# Tuning a minibinder against a bacterial DUF4242 protein

A glycine lay in the middle of the site, on a helix of the target, a bacterial DUF4242 domain-containing protein. Lacking a side chain, it left a low spot among alanines and isoleucines, with charged residues nearby.

Target sequence: MPVYAAERDLPAITMDQLAGAQRAAIETSERSTAEGRPVRYIRSMYIPSEAHVTCLFEASNAEAVRDVNERAGIPFTRIVEAMDLTP

Starting minibinder, 92 residues: QNHHSKSDHRAQISFIFYVLNQALAKALKKAAKNADDDAAVSAISKLVAKIRRRMESRKQYALENPSPKNVADFKDEVEREKRKIRRELRRQ

Predicted structure:
């Protein structure tokens, strides 16, 4: 399945709050998959100096990722197809 | 239930409250930019303060009683409050 990047700005977020967001993303992705719309949370990159978080998801299309993020209650500015380049 | 599950639920409650506070701050900024009079800004400010007070109390209950149900209930309540503030912004 393709990879998507969900981008967001989260000013003044704490690490505890980020852990909460990550848990919500994982659980909602698992529910989406159980409902027949496969979504897998891969990882997040947090840049504190920019107050920016990029979350990577594996999914069939961007709408599945949008739905997961909306249902998880995680704000985003855009969702774009991406390539997860691992060593 | 194990300690990791309760810790996860507490973290989720904290994030949900963070999202509410960002939405309330955004509403105050929008009211200040778009309103032509102090009455409109005052109405938004009063609603924000009311929401913050009630949801702080609801957050404390959920943090003391972490569970999947209480996470879901708190999230639903936050979404209802976000709708209230959006409605009030449109009225002004």
């Amino acid at each position: 399945m393709p990879v998507y990047a969900a981008e967001r700005d989260l000013p003044a977020i704490t690490m505890d709050q980020l852990a909460g967001a990550q848990r919500a993303a994982i659980e909602t992705s698992e529910r989406s998959t159980a409902e027949g719309r496969p979504v897998r949370y891969i990882r997040s990159m947090y840049i504190p100096s920019e107050a920016h978080v990029t979350c990577l998801f594996e999914a069939s299309n961007a709408e599945a990722v949008r739905d997961v993020n909306e249902r998880a209650g995680i704000p985003f500015t855009r969702i774009v197809e991406a390539m997860d380049l691992t060593p | 239930q194990n300690h990791h599950s309760k810790s996860d639920h507490r973290a989720q409650i904290s994030f949900i409250f963070y999202v509410l506070n960002q939405a309330l701050a955004k509403a105050l900024k929008k009211a200040a930019k778009n309103a032509d009079d102090d009455a409109a800004v005052s109405a938004i400010s009063k609603l924000v303060a009311k929401i913050r007070r009630r949801m702080e109390s609801r957050k404390q209950y959920a943090l003391e009683n972490p569970s999947p149900k209480n996470v879901a209930d708190f999230k639903d309540e936050v979404e209802r409050e976000k709708r209230k503030i959006r409605r009030e912004l449109r009225r002004q």

All structures and binding changes here came from computational modelling of the interface, and none was measured.

The binder's first helix lay across that glycine, G20. Binder F15 packed against target I13, Q17, G20, A21 and I74, while binder Y18 rested on L10, P11, I13 and Q17 and hydrogen-bonded to the backbone of L10 and P11. Binder D8 formed a salt bridge with target R23, and binder Q12 a hydrogen bond with target E27.

Each candidate was built on the reference, the best design so far, and compared with it. All substitutions were in the binder.

## 1. Q12→M/V19→T/E79→K/R86→E

This candidate was predicted to bind about as well as the start, which remained the reference. M12 traded the hydrogen bond to target E27 for packing on A24 and E27, while T19 only grazed target G73 and P75, where valine had sat against P75. Gains and losses may have cancelled. Binder positions 79 and 86 made no lasting contact.

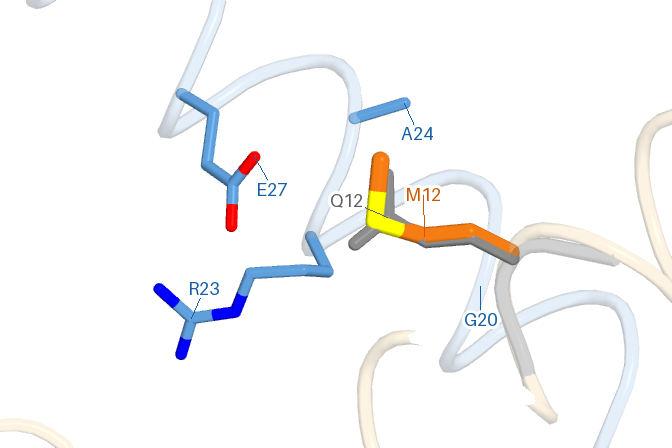
Q12→M beside target G20, R23, A24 and E27, with the old side chain gray, the new one orange and target residues blue. The close-ups each come from a single predicted structure, whose polar contacts are dashed; only those that persist from model to model count as bonds in the text.

## 2. Q12→N/F15→I

The pair was predicted to destabilize the complex severely. No reliable binding geometry emerged, so new contacts could not be read. Both shorter side chains may have struggled to reach the surface around target G20.

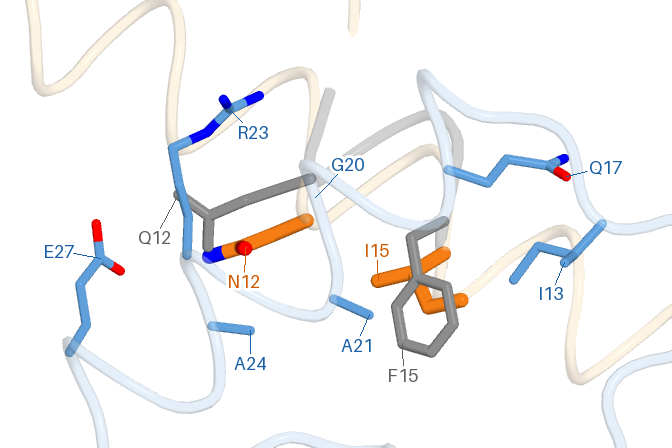
F15→I and Q12→N with target I13, G20, A21, R23 and E27.

## 3. D8→R/F15→I

Predicted binding was far worse. The binder shifted, and R8 paired with target E27 instead of R23, close to the like charge of R31. I15 retained only target A21 and I74, and binder Q12 moved over to R71 and A72. The new salt bridge apparently could not make up for the disruption.

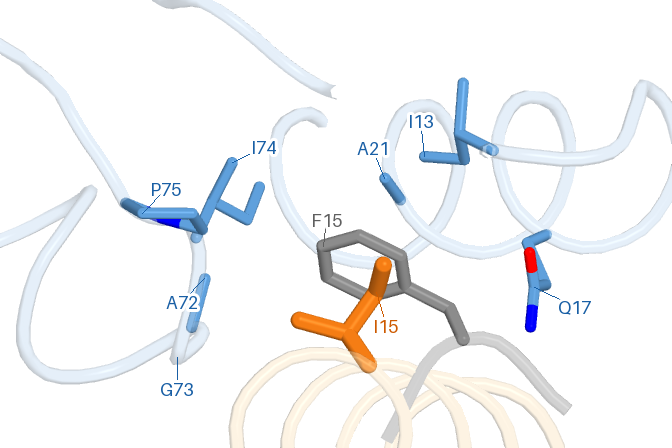
F15→I with target I13, Q17, A21 and I74.

## 4. Q12→P/Q22→P

These prolines were predicted to destabilize the complex greatly. P12 still touched target G20 and R23 but lost the E27 hydrogen bond, and position 22 lost its faint contact with P11. Binder D8 gained a backbone hydrogen bond to R23. Proline lacks the amide hydrogen a helix uses, so strain in the first helix was a likely cost.

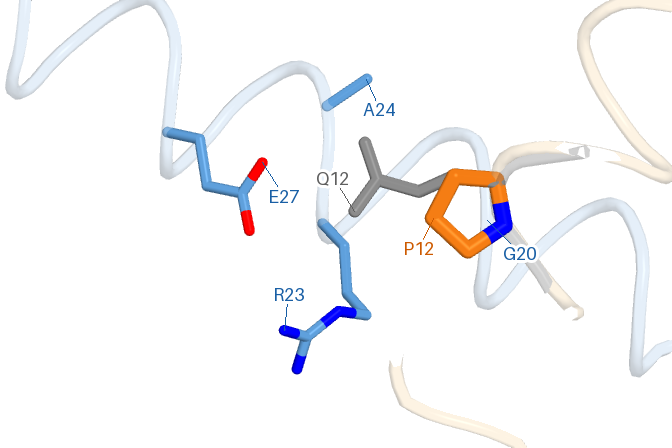
Q12→P near target G20, R23, A24 and E27.

## 5. A11→Y/Y18→E

The candidate was predicted to bind far worse and could not be placed with confidence. Glutamate probably suited the largely nonpolar target L10, P11 and I13 poorly, and a tyrosine at position 11 may have crowded target A19.

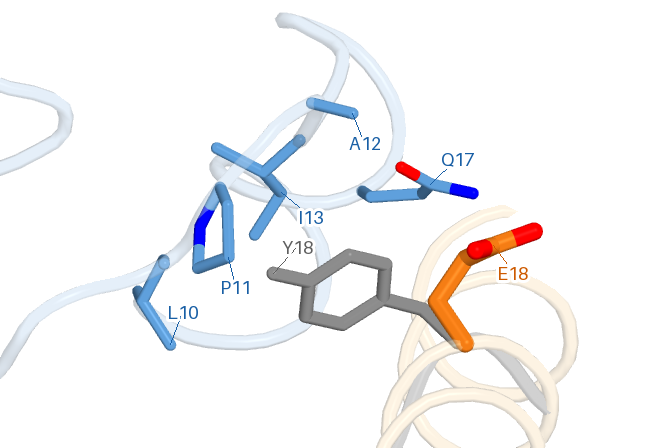
Y18→E laid onto the reference pose, with target L10, P11, I13 and Q17.

## 6. S7→K/A11→N

Together these were predicted to stabilize the complex, and the candidate became the reference. N11 kept alanine's contact with target A19 and also reached D16, plausibly a good neighbour for a small polar amide. Position 7 had no steady contact before or after. Binder D8 lost its packing on R23, though not the salt bridge, and Q12 lost its bond to E27, so contacts explained the gain only partly.

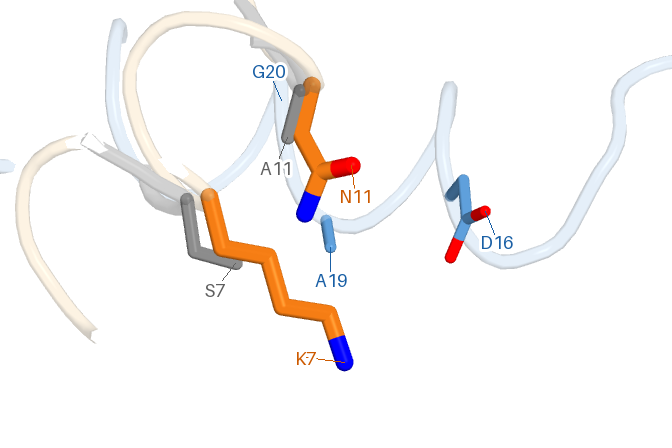
A11→N and S7→K with target D16, A19 and G20.

## 7. N11→R/Q12→K/S14→Y/F15→H

Binding was predicted to be far worse than for the new reference, with no dependable pose. Histidine offered a smaller, more polar ring to target I13 and I74, and the added positive charges may have been repelled by target R23.

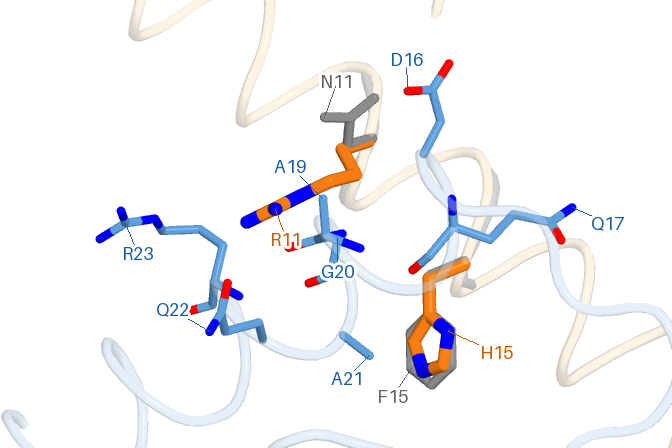
F15→H and N11→R laid onto the reference pose, with target D16, G20, A21 and R23.

## 8. F15→Q/Y18→F

A large destabilization was predicted, and the binder's placement became uncertain. Glutamine put a polar group where a ring had packed, while F18 lacked the hydroxyl for bonding to the backbone of target L10 and P11. Either loss could have mattered.

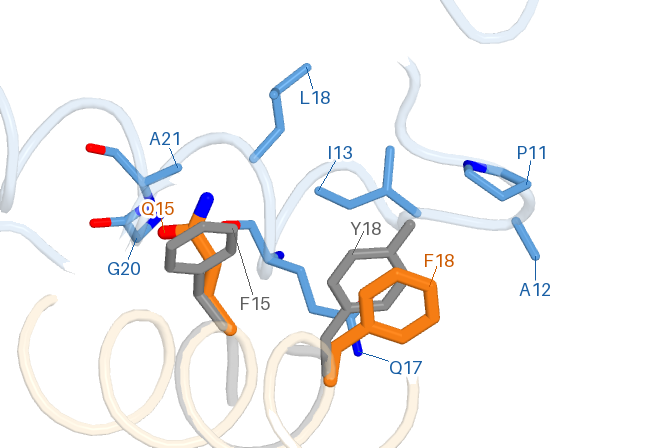
Y18→F and F15→Q laid onto the reference pose, with target P11, I13, Q17 and G20.

## 9. Q12→K/S14→N/F15→L/Y18→V

This set was predicted to bind far worse. It gave no trustworthy pose, perhaps because both rings covering target I13 and Q17 had given way to smaller aliphatic groups.

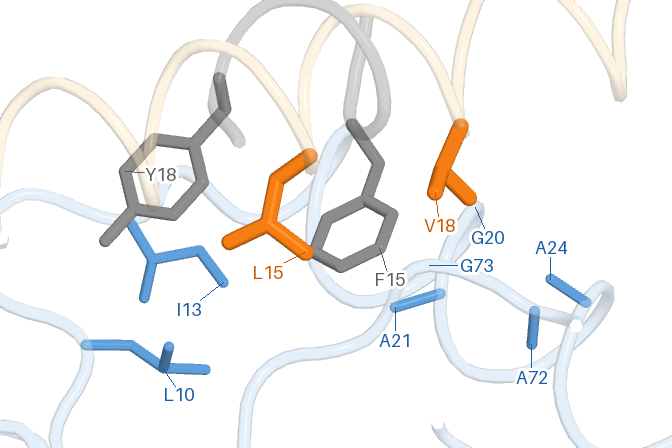
F15→L and Y18→V with target L10, I13, G20 and A21.

## 10. D8→V/Y18→N

The substitutions were predicted to destabilize the complex sharply, leaving its geometry unresolved. Valine could not form the salt bridge to target R23, and asparagine was probably too short to replace tyrosine along the target's L10–I13 loop.

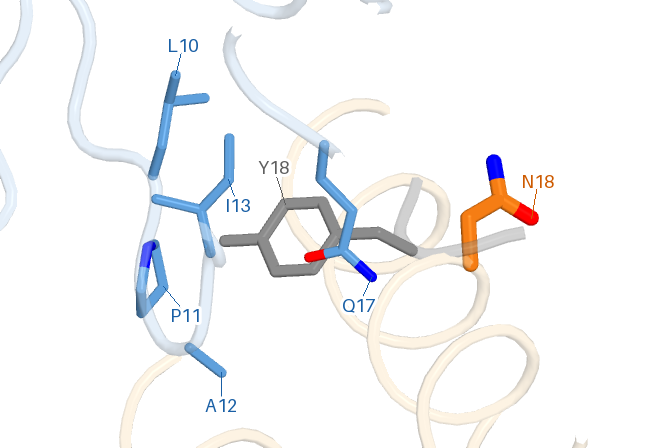
Y18→N beside target L10, P11, I13 and Q17.

## 11. Q12→Y/Y18→K

Modelled binding was much worse, and no convincing arrangement was found. A flexible, charged lysine was likely a poor substitute for a flat ring on target P11, and Y12 may have been too bulky beside target G20 and R23.

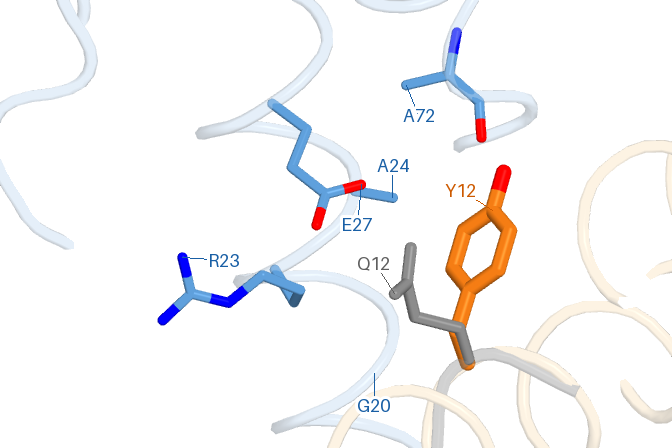
Q12→Y laid onto the reference pose, with target G20, R23, A24 and E27.

## 12. D8→Y/F15→L

This pair was predicted to bind far worse. Without a credible pose, the cause could only be inferred: the charge partner of target R23 was gone, along with the flat ring over G20.

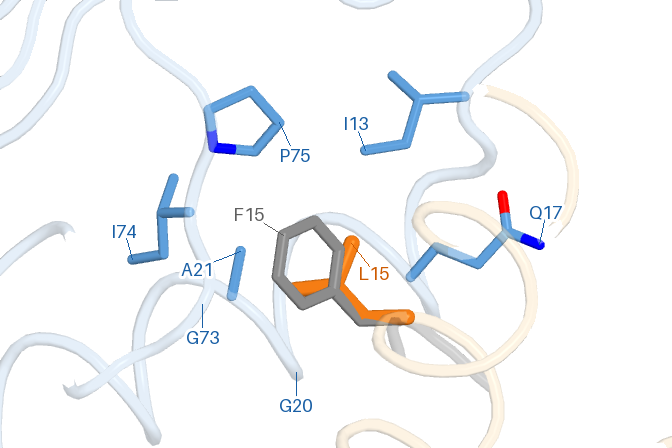
F15→L laid onto the reference pose, with target I13, G20, A21 and I74.

## 13. Q12→E/F15→M

The prediction was a strongly destabilized complex. M15 preserved most of the ring's contacts but missed target I74. E12 left target G20 and brought a negative charge close to E27, suggesting repulsion on top of thinner packing.

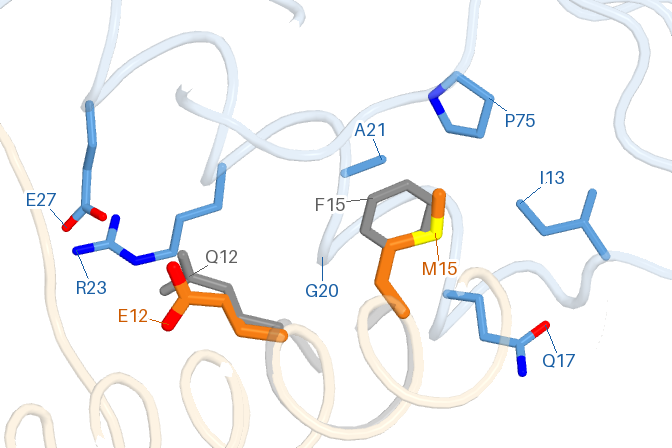
F15→M and Q12→E with target I13, G20, R23 and E27.

## 14. H4→L/Q22→L/K75→R/E79→K

The candidate was predicted to bind better and became the reference. On the binder's third helix, K75 had hydrogen-bonded to the backbone of target R71; R75 bonded to that of A72, despite lying near the positive target R31. L22 packed on target P11 as glutamine had, perhaps a better nonpolar match. Binder Q12 regained its E27 bond and reached A24. Positions 4 and 79 made no persistent contact, and no single substitution could be credited.

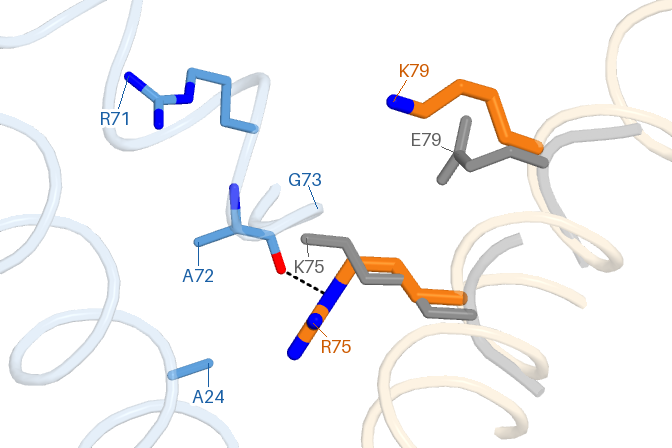
K75→R and E79→K with target A24, R71, A72 and G73.

## 15. D8→P/F15→W

Against the updated reference, far worse binding was predicted. P8 touched target R23 without a salt bridge, and W15 gained target P75 but lost Q17. Binder Q12 came off G20 and A24, and S14 replaced N11 against target D16. The larger ring or the proline may have unseated the helix.

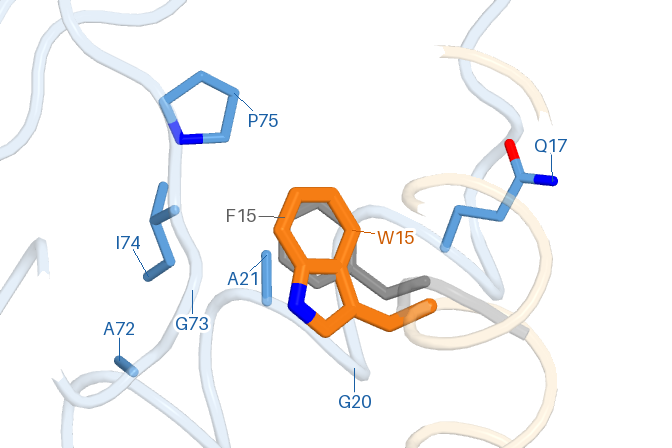
F15→W with target Q17, G20, A21, I74 and P75.

## 16. K7→Y/D8→E/N11→D/F15→N

These changes were predicted to destabilize the complex heavily, and no reliable pose remained. Asparagine probably could not fill the space left by F15, and D11 may have repelled target D16.

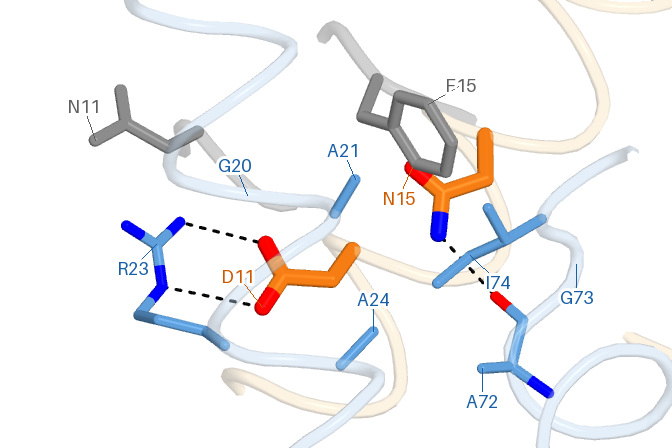
F15→N and N11→D with target G20, A21, R23 and I74.

## 17. F15→L/R75→I

The pair was predicted to bind much worse. L15 held only target Q17 and A21, and I75 lost the bond to the backbone of target A72. Binder S14 gained a hydrogen bond to Q17, but the salt bridge from D8 and packing from Q12 to target R23 disappeared, as did N11's contact with A19, suggesting a broadly loosened interface.

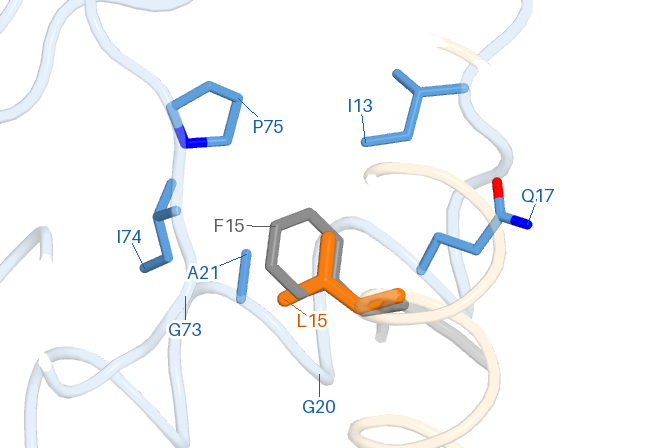
F15→L with target I13, Q17, G20, A21 and I74.

## The best design and what the target favored

Candidate 14 was best overall. It carried H4→L/S7→K/A11→N/Q22→L/K75→R/E79→K and was predicted to bind better than the start, with a confidently modelled interface.

Final sequence: QNHLSKKDHRNQISFIFYVLNLALAKALKKAAKNADDDAAVSAISKLVAKIRRRMESRKQYALENPSPKNVADFRDEVKREKRKIRRELRRQ

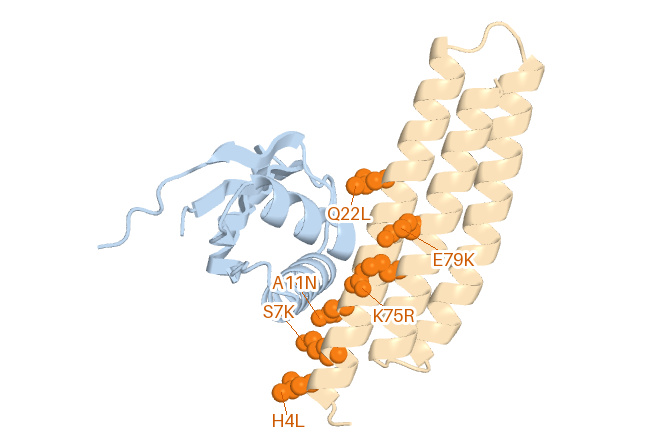
The whole final complex, with the target pale blue, the binder pale orange and side chains that differ from the start as orange spheres.

The predictions favored a binder helix with two aromatic anchors: phenylalanine at 15, lying over target G20 between I13 and I74, and tyrosine at 18, packing on the L10–P11 loop and bonding to its backbone. Every candidate that replaced either fared far worse, although each carried other substitutions too.

Around these anchors, the favored design had an acid at 8 for target R23, a small amide at 11 beside D16 and A19, and a neutral side chain at 12 reaching E27, where methionine also appeared tolerable. Nonpolar binder residues 19 and 22 met target P75 and P11, and a long hydrogen-bond donor at binder position 75 reached the target backbone at A72. The predictions argued against prolines in the contact helix, acids facing target D16 or E27, and smaller, larger or more polar replacements for F15.